# Swapping residues in a minibinder against a thioredoxin domain-containing protein

Target sequence: MNRIRFVKHIVGAALLAASAATFAGEVPFTQASFDQTVSSGRPAVVYLHASWCPTCRVQKPIVDRLSADPKLKQVTIFIADYDAEAKLKRELKVTQQSTFVVFKDGHEVARSTGQTQEATIRAVFEQAL

Starting binder sequence: PDYITILHIIVAIKRIKLVIELIKEIKENKKKGKSTKEEKKQLKQAIIQVIIHILTTIYLLFL

In silico complex, binder last:
């Protein structure tokens, strides 16, 4: 392999890897970014959150800790406003806030509603892996 | 074109599709009186990625 071609391929591969990393972690939900993430087969969790929800107030700090966990760093966690995302709720048939919906390989593999224990929520999120 | 170059083209196309959908979503949300702050932030990031992948493709093909 020519040394110039080898360097070009290393640079090209590094830029591809950097591009893949920019959407991982905890992000605000948009329909476009969610659709692209799931259609690409990347692991994702949708969190339907409402600020008026006492259960969500317990859950959100737990979600923040899980999003920072190295084991889950490749999982994109979408924070979706339960009151604003009518299309998302219709598509996923979610009828209650405090709901996690987990995606692996382009399709839903798990969901949970109302869980407030970190170990339980972690187990649900890990199903994206 | 080699394997890495083809991957950059594919990623550029996916990011262009994302840009188009974000613009559509921004227009829709403005009509509904919803905030578009997060869509605009993601749009800026997506445009930067399109530029990077197009430039990298040119570099791999011609330089």
């Amino acid at each position: 392999m020519n040394r110039i071609r080898f360097v070009k391929h290393i640079v090209g591969a590094a830029l591809l890897a950097a591009s893949a990393a920019t959407f991982a972690g905890e992000v605000p939900f948009t329909q476009a970014s969610f659709d692209q993430t799931v259609s690409s087969g990347r692991p994702a969790v949708v969190y339907l959150h409402a600020s008026w929800c006492p259960t969500c107030r317990v859950q959100k700090p737990i979600v923040d800790r899980l999003s920072a966990d190295p084991k889950l760093k490749q999982v994109t966690i979408f924070i979706a406003d339960y009151d604003a995302e009518a299309k998302l709720k219709r598509e996923l048939k979610v009828t209650q806030q405090s709901t996690f919906v987990v995606f692996k390989d382009g399709h839903e593999v798990a969901r949970s509603t109302g869980q407030t224990q970190e170990a339980t929520i972690r187990a649900v999120f890990e199903q994206a892996l | 074109p080699d394997y890495i170059t083809i991957l950059h083209i594919i990623v550029a196309i996916k990011r262009i599709k994302l840009v188009i959908e974000l613009i559509k979503e921004i227009k829709e949300n403005k009509k509904k009186g919803k905030s578009t702050k997060e869509e605009k932030k993601q749009l800026k990031q997506a445009i930067i990625q399109v530029i990077i992948h197009i430039l990298t493709t040119i570099y791999l093909l011609f330089l």

The target is a thioredoxin domain-containing protein, possibly a single domain of it. The site runs along a largely nonpolar helical stretch from K8 to F23, through P28, F29 and T30, and into a more polar helix from Q31 to S40, with the loop residues A84 and E85 nearby. The binder has 63 residues and two helices.

Every structure and outcome here comes from prediction, and no binding has been measured. Each mutant is compared with the reference, the best design so far. That is initially the starting design, which has no reliable placement on the target.

## R15K

R15K, in the binder's first helix, is predicted to impair binding. Lysine keeps the positive charge but offers fewer hydrogen-bond donors than arginine. Neither version settles on the target, so contacts cannot explain the decline, and the swap is dropped.

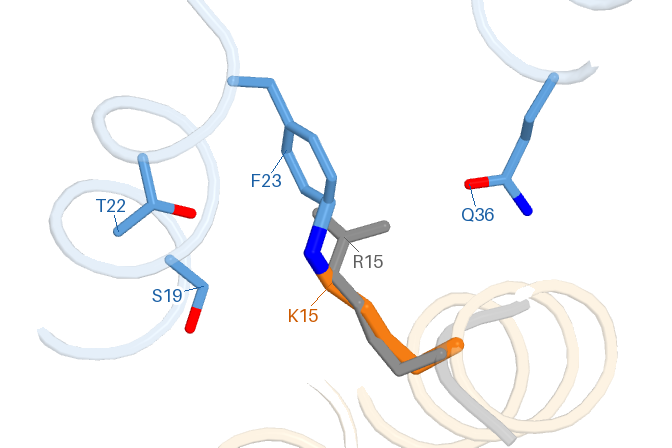
R15K near target S19, T22, F23 and Q36, with the old side chain in gray, the new one in orange and target residues in blue. Throughout, dashed lines are the polar contacts of just the one model drawn; the description keeps to bonds found in a majority of the models.

## R15M

With R15M, computed binding goes down. Methionine leaves a long, flexible side chain at this first-helix position while removing the charge. The placement is still too uncertain to support a structural explanation, and the starting design remains the reference.

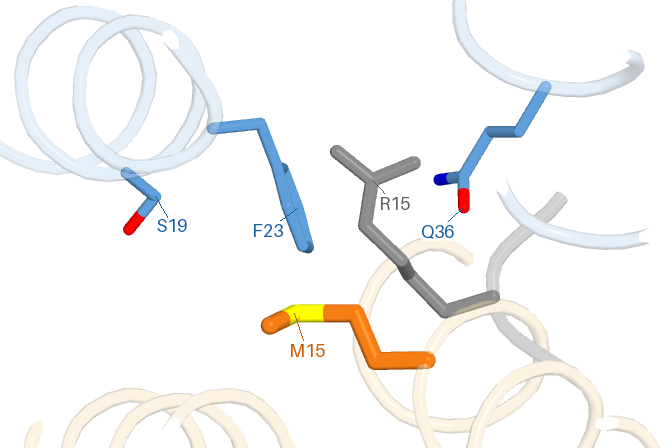
R15M with target S19, F23 and Q36.

## Q42M + L60A

Q42M + L60A scores below the reference. Both swaps are in the binder's second helix, where one removes a polar amide and the other shortens a hydrophobic side chain. There is no dependable interface to inspect and no way to separate their effects. Neither is kept.

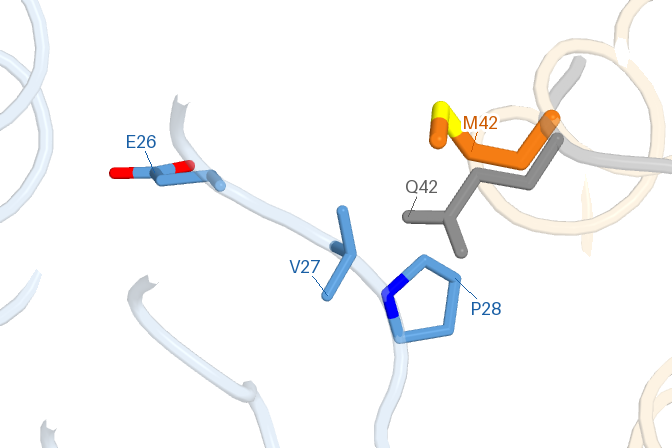
Q42M near target E26, V27 and P28, with the old binder laid onto the new pose.

## Y59F

Y59F, near the end of the binder's second helix, is predicted to improve binding greatly. The binder now takes up a well-defined position, with F59 resting against target K8.

The swap removes only a hydroxyl group. Lysine has a long hydrocarbon stem beneath its charged tip, and a plain aromatic ring may suit that surface better than one bearing a group that needs water or a hydrogen-bond partner. This is an inference, since the tyrosine version offers no trustworthy contacts for comparison. Y59F becomes the reference.

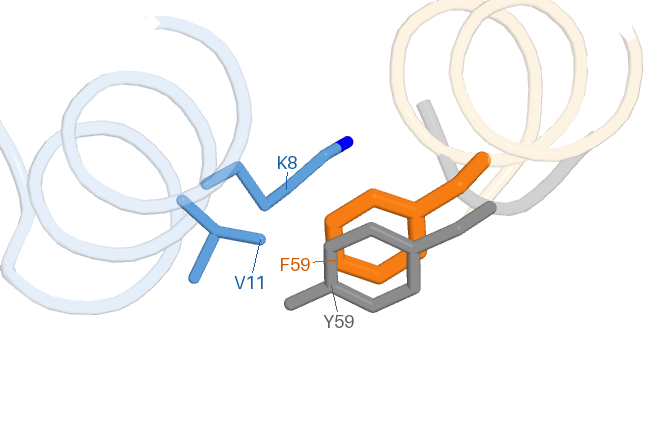
Y59F with target K8 and V11.

## I4M + E25R

Computed binding falls sharply with I4M + E25R, and the binder no longer has a settled position. In the reference, these residues hold opposite ends of the first helix. Binder I4 lies against target H9 and G12, while binder E25 rests on target T30 and Q31 and hydrogen-bonds to the backbone of Q31 and A32.

Methionine changes the shape of the first contact, and arginine replaces a hydrogen-bond acceptor with a donor of opposite charge at the second. Either could account for the loss, and both are discarded.

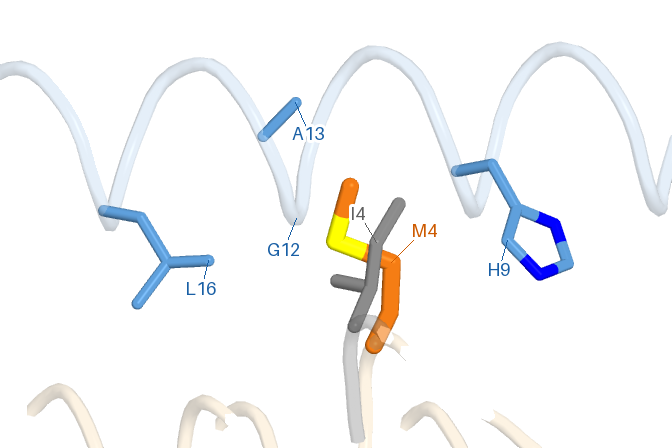
I4M near target H9, G12, A13 and L16, with the mutant laid onto the earlier design's pose.

## E39A

E39A, in the binder's second helix, is expected to help. The glutamate lay against target T30, which the alanine only grazes. Binder L22 now settles against T30, and binder L60 gains a backbone hydrogen bond to target K8, while binder K34 loses its bond to the backbone of target A84.

Removing a bulky, charged group may let leucine cover T30 more comfortably, and alanine also favors a helix. E39A joins Y59F in the reference.

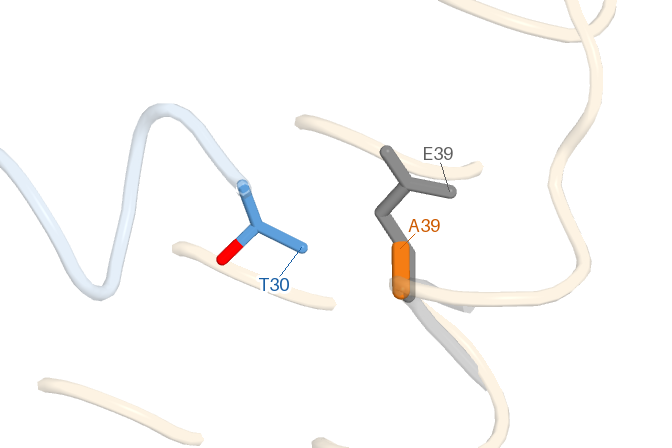
E39A beside target T30.

## E21N + E38A

E21N + E38A is predicted to be advantageous. In the binder's first helix, E21 leaned on target A32, and the shorter asparagine hardly reaches it. In the second helix, A38 keeps the contact that E38 made with target P28. The backbone hydrogen bond from binder L60 to target K8 disappears.

No new contact explains the gain. Both swaps remove a negative charge beside a small nonpolar target residue, which may lower the cost of shedding water on binding, but neither can be credited alone. Both are carried forward.

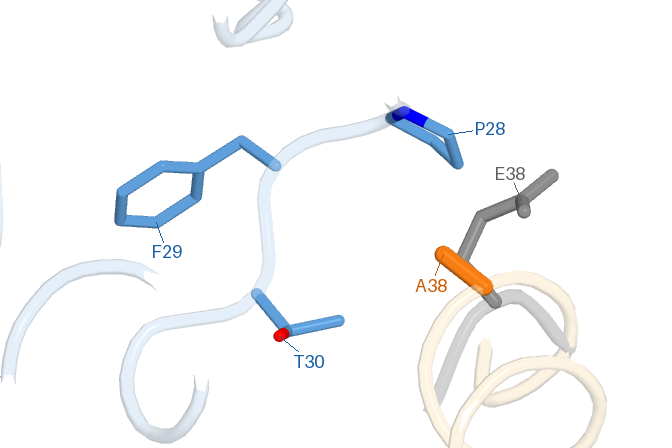
E38A with target P28, F29 and T30.

## V11S

V11S is expected to hurt. Binder V11, in the first helix, brushes target L16 and S19, whereas serine keeps only a slight contact with L16. Nearby hydrogen bonds rearrange: binder R15 gains one to the backbone of target S19, and binder Q49 switches from target T22 to S19.

These bonds do not rescue the mutant. Even a light nonpolar contact beside L16 may be worth more than a small polar group there, so valine stays.

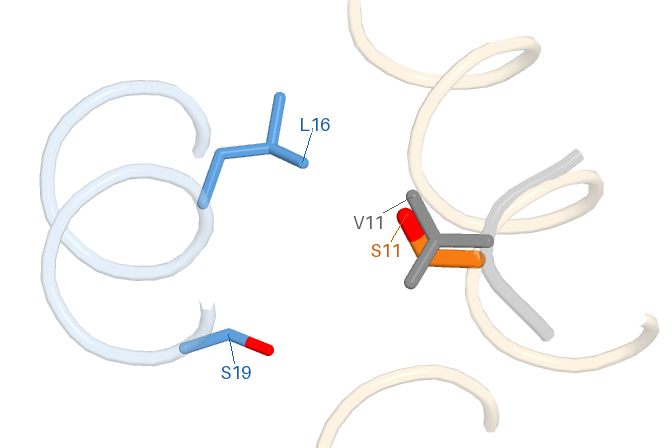
V11S with target L16 and S19.

## R15M on the current reference

In this background, R15M is predicted to be tolerated, with essentially no change in binding. Binder R15 hydrogen-bonds to target S19 and lies against F23, while methionine only skims target F23 and Q36.

The binder's second helix appears to compensate, as Q45 moves against target F23 and Q49 both contacts and hydrogen-bonds to S19. The same swap was unfavorable in the starting design, so its effect depends on the surrounding sequence. With no gain here, the reference keeps R15.

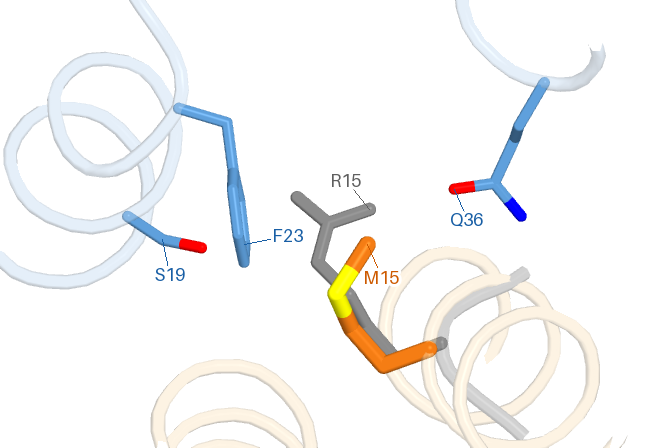
R15M alongside target S19, F23 and Q36.

## L7E + K34V

L7E + K34V is predicted to be severely damaging, leaving the binder without a clear placement. Binder L7, in the first helix, had a hydrophobic contact with target L16. Binder K34, in the connecting loop, lay against target A84 and formed a salt bridge with E85.

Glutamate would put a charge against a leucine, and valine cannot make the salt bridge. Both are plausible causes that this mutant cannot tell apart, and neither swap is retained.

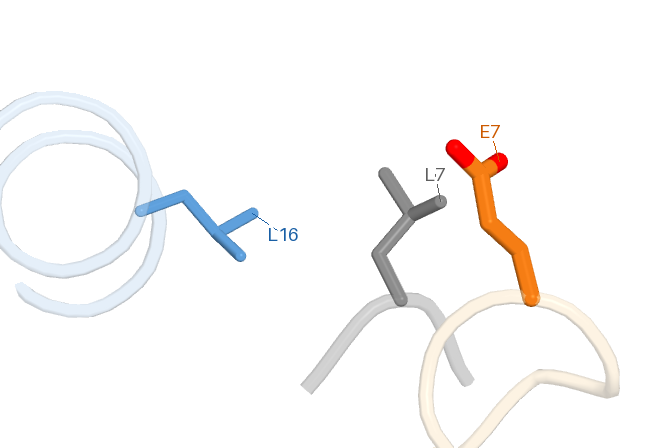
L7E near target L16, with the mutant laid onto the earlier design's pose.

## E25A

E25A scores far below the reference, and the binder's position becomes uncertain. Alanine cannot reproduce the hydrogen bonds from binder E25 to the backbone of target Q31 and A32, and it has little surface to lay against T30 and Q31.

These target residues lie at the start of a helix, where backbone NH groups lack their usual partners and a carboxylate can cap them. Loss of such a cap would fit both this result and that of the mutant containing E25R. Here the single swap shows that E25 matters in its own right, and it stays.

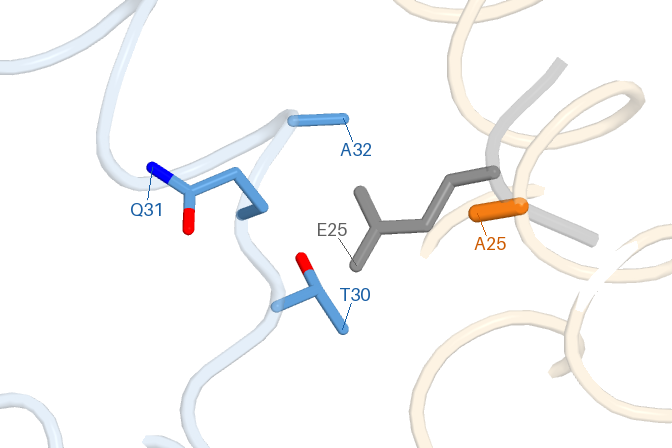
E25A with target T30, Q31 and A32.

## I54T + L63F

Computed binding is about level after I54T + L63F. Binder position 54, in the second helix, makes no persistent target contact as either residue. At the binder's C-terminus, L63 only grazes target K8, whereas F63 makes a backbone hydrogen bond to it.

Binder Q49 also gains a hydrogen bond to target S19, and binder H53 meets target L16. The added contacts bring no net advantage, so the reference is unchanged.

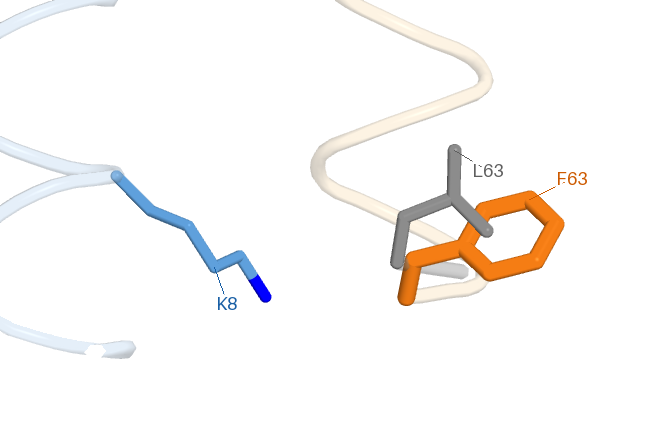
L63F beside target K8.

## L22Q + Q42L

L22Q + Q42L is predicted to impair binding heavily. Binder L22 covered target T30 and A32; glutamine still touches A32 but meets T30 through a hydrogen bond. Binder Q42 lay against target T30 and hydrogen-bonded to T30, S33 and the backbone of P28. Leucine contacts F23 and T30 but cannot form that network.

Farther away, binder L18 gains contact with target Q36, while binder H53 loses its bond to target S19 and binder F59 leaves target K8. Exchanging the polar and nonpolar roles around T30 may disturb the whole alignment, although the share due to each swap is unknown. Both are dropped.

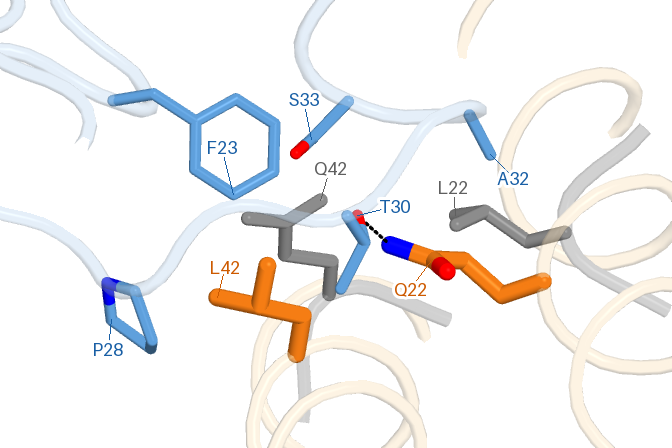
Q42L and L22Q with target F23, P28, T30, A32 and S33.

## I4Q

I4Q is expected to hurt substantially, and the binder loses its defined position. Binder I4 fits against target H9 and G12, where glycine's lack of a side chain leaves room for close packing on the target helix.

A compact, branched hydrophobe probably fills that space better than a flexible polar amide. The mutant containing I4M, also unbranched, is consistent with this, though it carried another swap. Isoleucine stays.

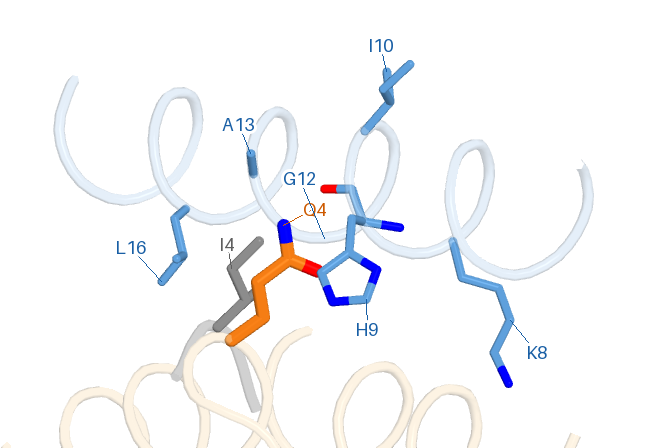
I4Q near target K8, H9, I10, G12, A13 and L16, with the mutant laid onto the earlier design's pose.

## R15N

R15N leaves computed binding roughly where it was. The short asparagine gives up the arginine's hydrogen bond to target S19 and only brushes F23. Binder L18 gains contact with target Q36, and binder Q49 loses its bond to target T22.

Since methionine is also tolerated in this background, the arginine's contacts appear dispensable here. The swap offers no advantage and is not adopted.

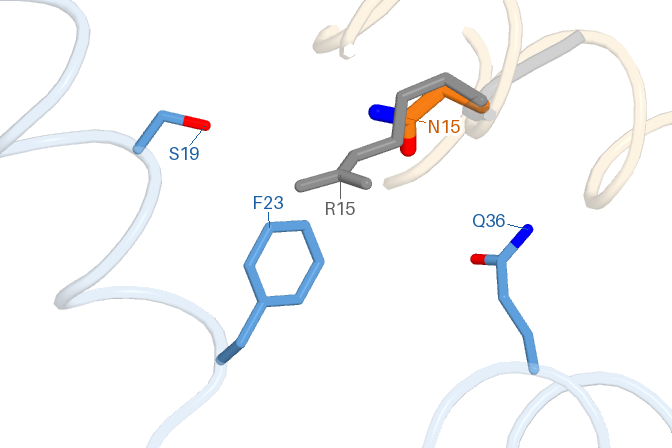
R15N with target S19, F23 and Q36.

## L63F

On its own, L63F is predicted to be neutral. The binder's last residue again goes from a glancing contact with target K8 to a backbone hydrogen bond. That bond does not use the aromatic ring, and a contact at a mobile chain end may be worth little. The similar result with I54T present suggests that swap also has little effect. The reference keeps L63.

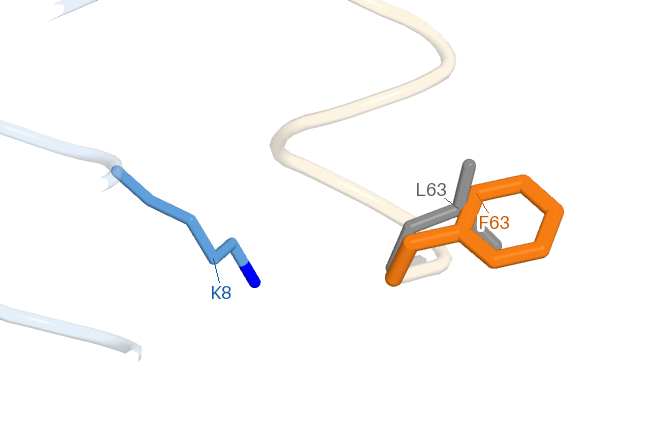
L63F next to target K8.

## L22H

With L22H, computed binding drops. Histidine keeps the leucine's contacts with target T30 and A32, reaches S33 and hydrogen-bonds to T30. Binder L18, Q49 and L60 gain contacts with target Q36, F23 and G12, respectively. However, binder Q42 loses its hydrogen bond to T30, and binder F59 separates from target K8.

Histidine and glutamine at position 22 both bond to T30, and both mutants lose the F59 contact. A polar residue here may draw the binder out of its preferred alignment, and histidine may also compete with Q42. Leucine is retained.

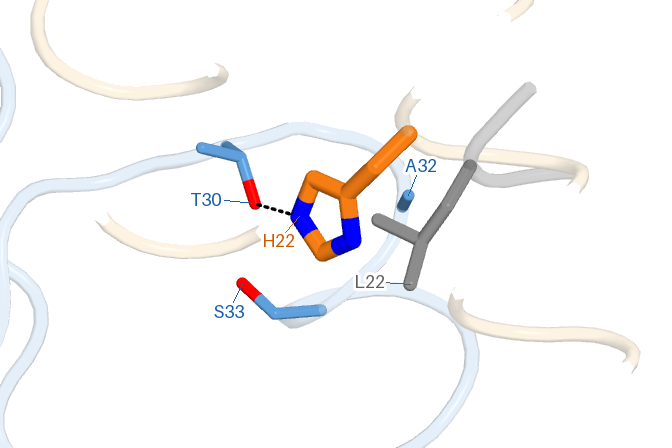
L22H with target T30, A32 and S33.

## What this target wants from a binder

The best design is E21N + E38A + E39A + Y59F. It is predicted to bind far better than the starting design and has a confidently modelled interface.

Final binder sequence: PDYITILHIIVAIKRIKLVINLIKEIKENKKKGKSTKAAKKQLKQAIIQVIIHILTTIFLLFL

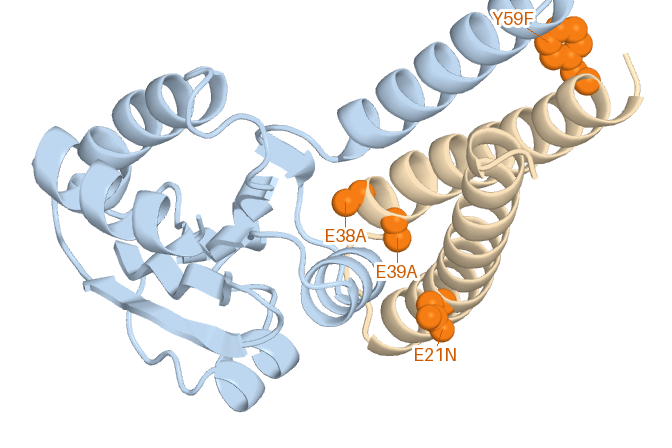
The final complex, with the target in pale blue, the binder in pale orange and the side chains that differ from the start as orange spheres.

Along the target's nonpolar helical stretch, the predictions favor hydrophobic binder side chains: isoleucine at 4 against H9 and G12, valine at 11 near L16, and phenylalanine at 59 against K8. Binder L7 also covers target L16, though it is changed only as part of a pair.

Around target T30, they favor glutamate at binder position 25 to engage the backbone of Q31 and A32, leucine at 22 to cover T30 and A32, and a small alanine at 39. Removing the charges at binder positions 21 and 38 together is also favored. The hydrogen-bond network of binder Q42 and the salt bridge from binder K34 to target E85 look worth preserving, although neither residue is tested alone. In the final background, binder positions 15, 54 and 63 tolerate the swaps tried.

The predictions argue against polar side chains at binder positions 4, 11 and 22, a hydroxyl on the ring at 59, and loss of the carboxylate at 25. They favor matching each patch's chemistry over simply adding contacts, since several mutants gain hydrogen bonds with no rise in computed binding.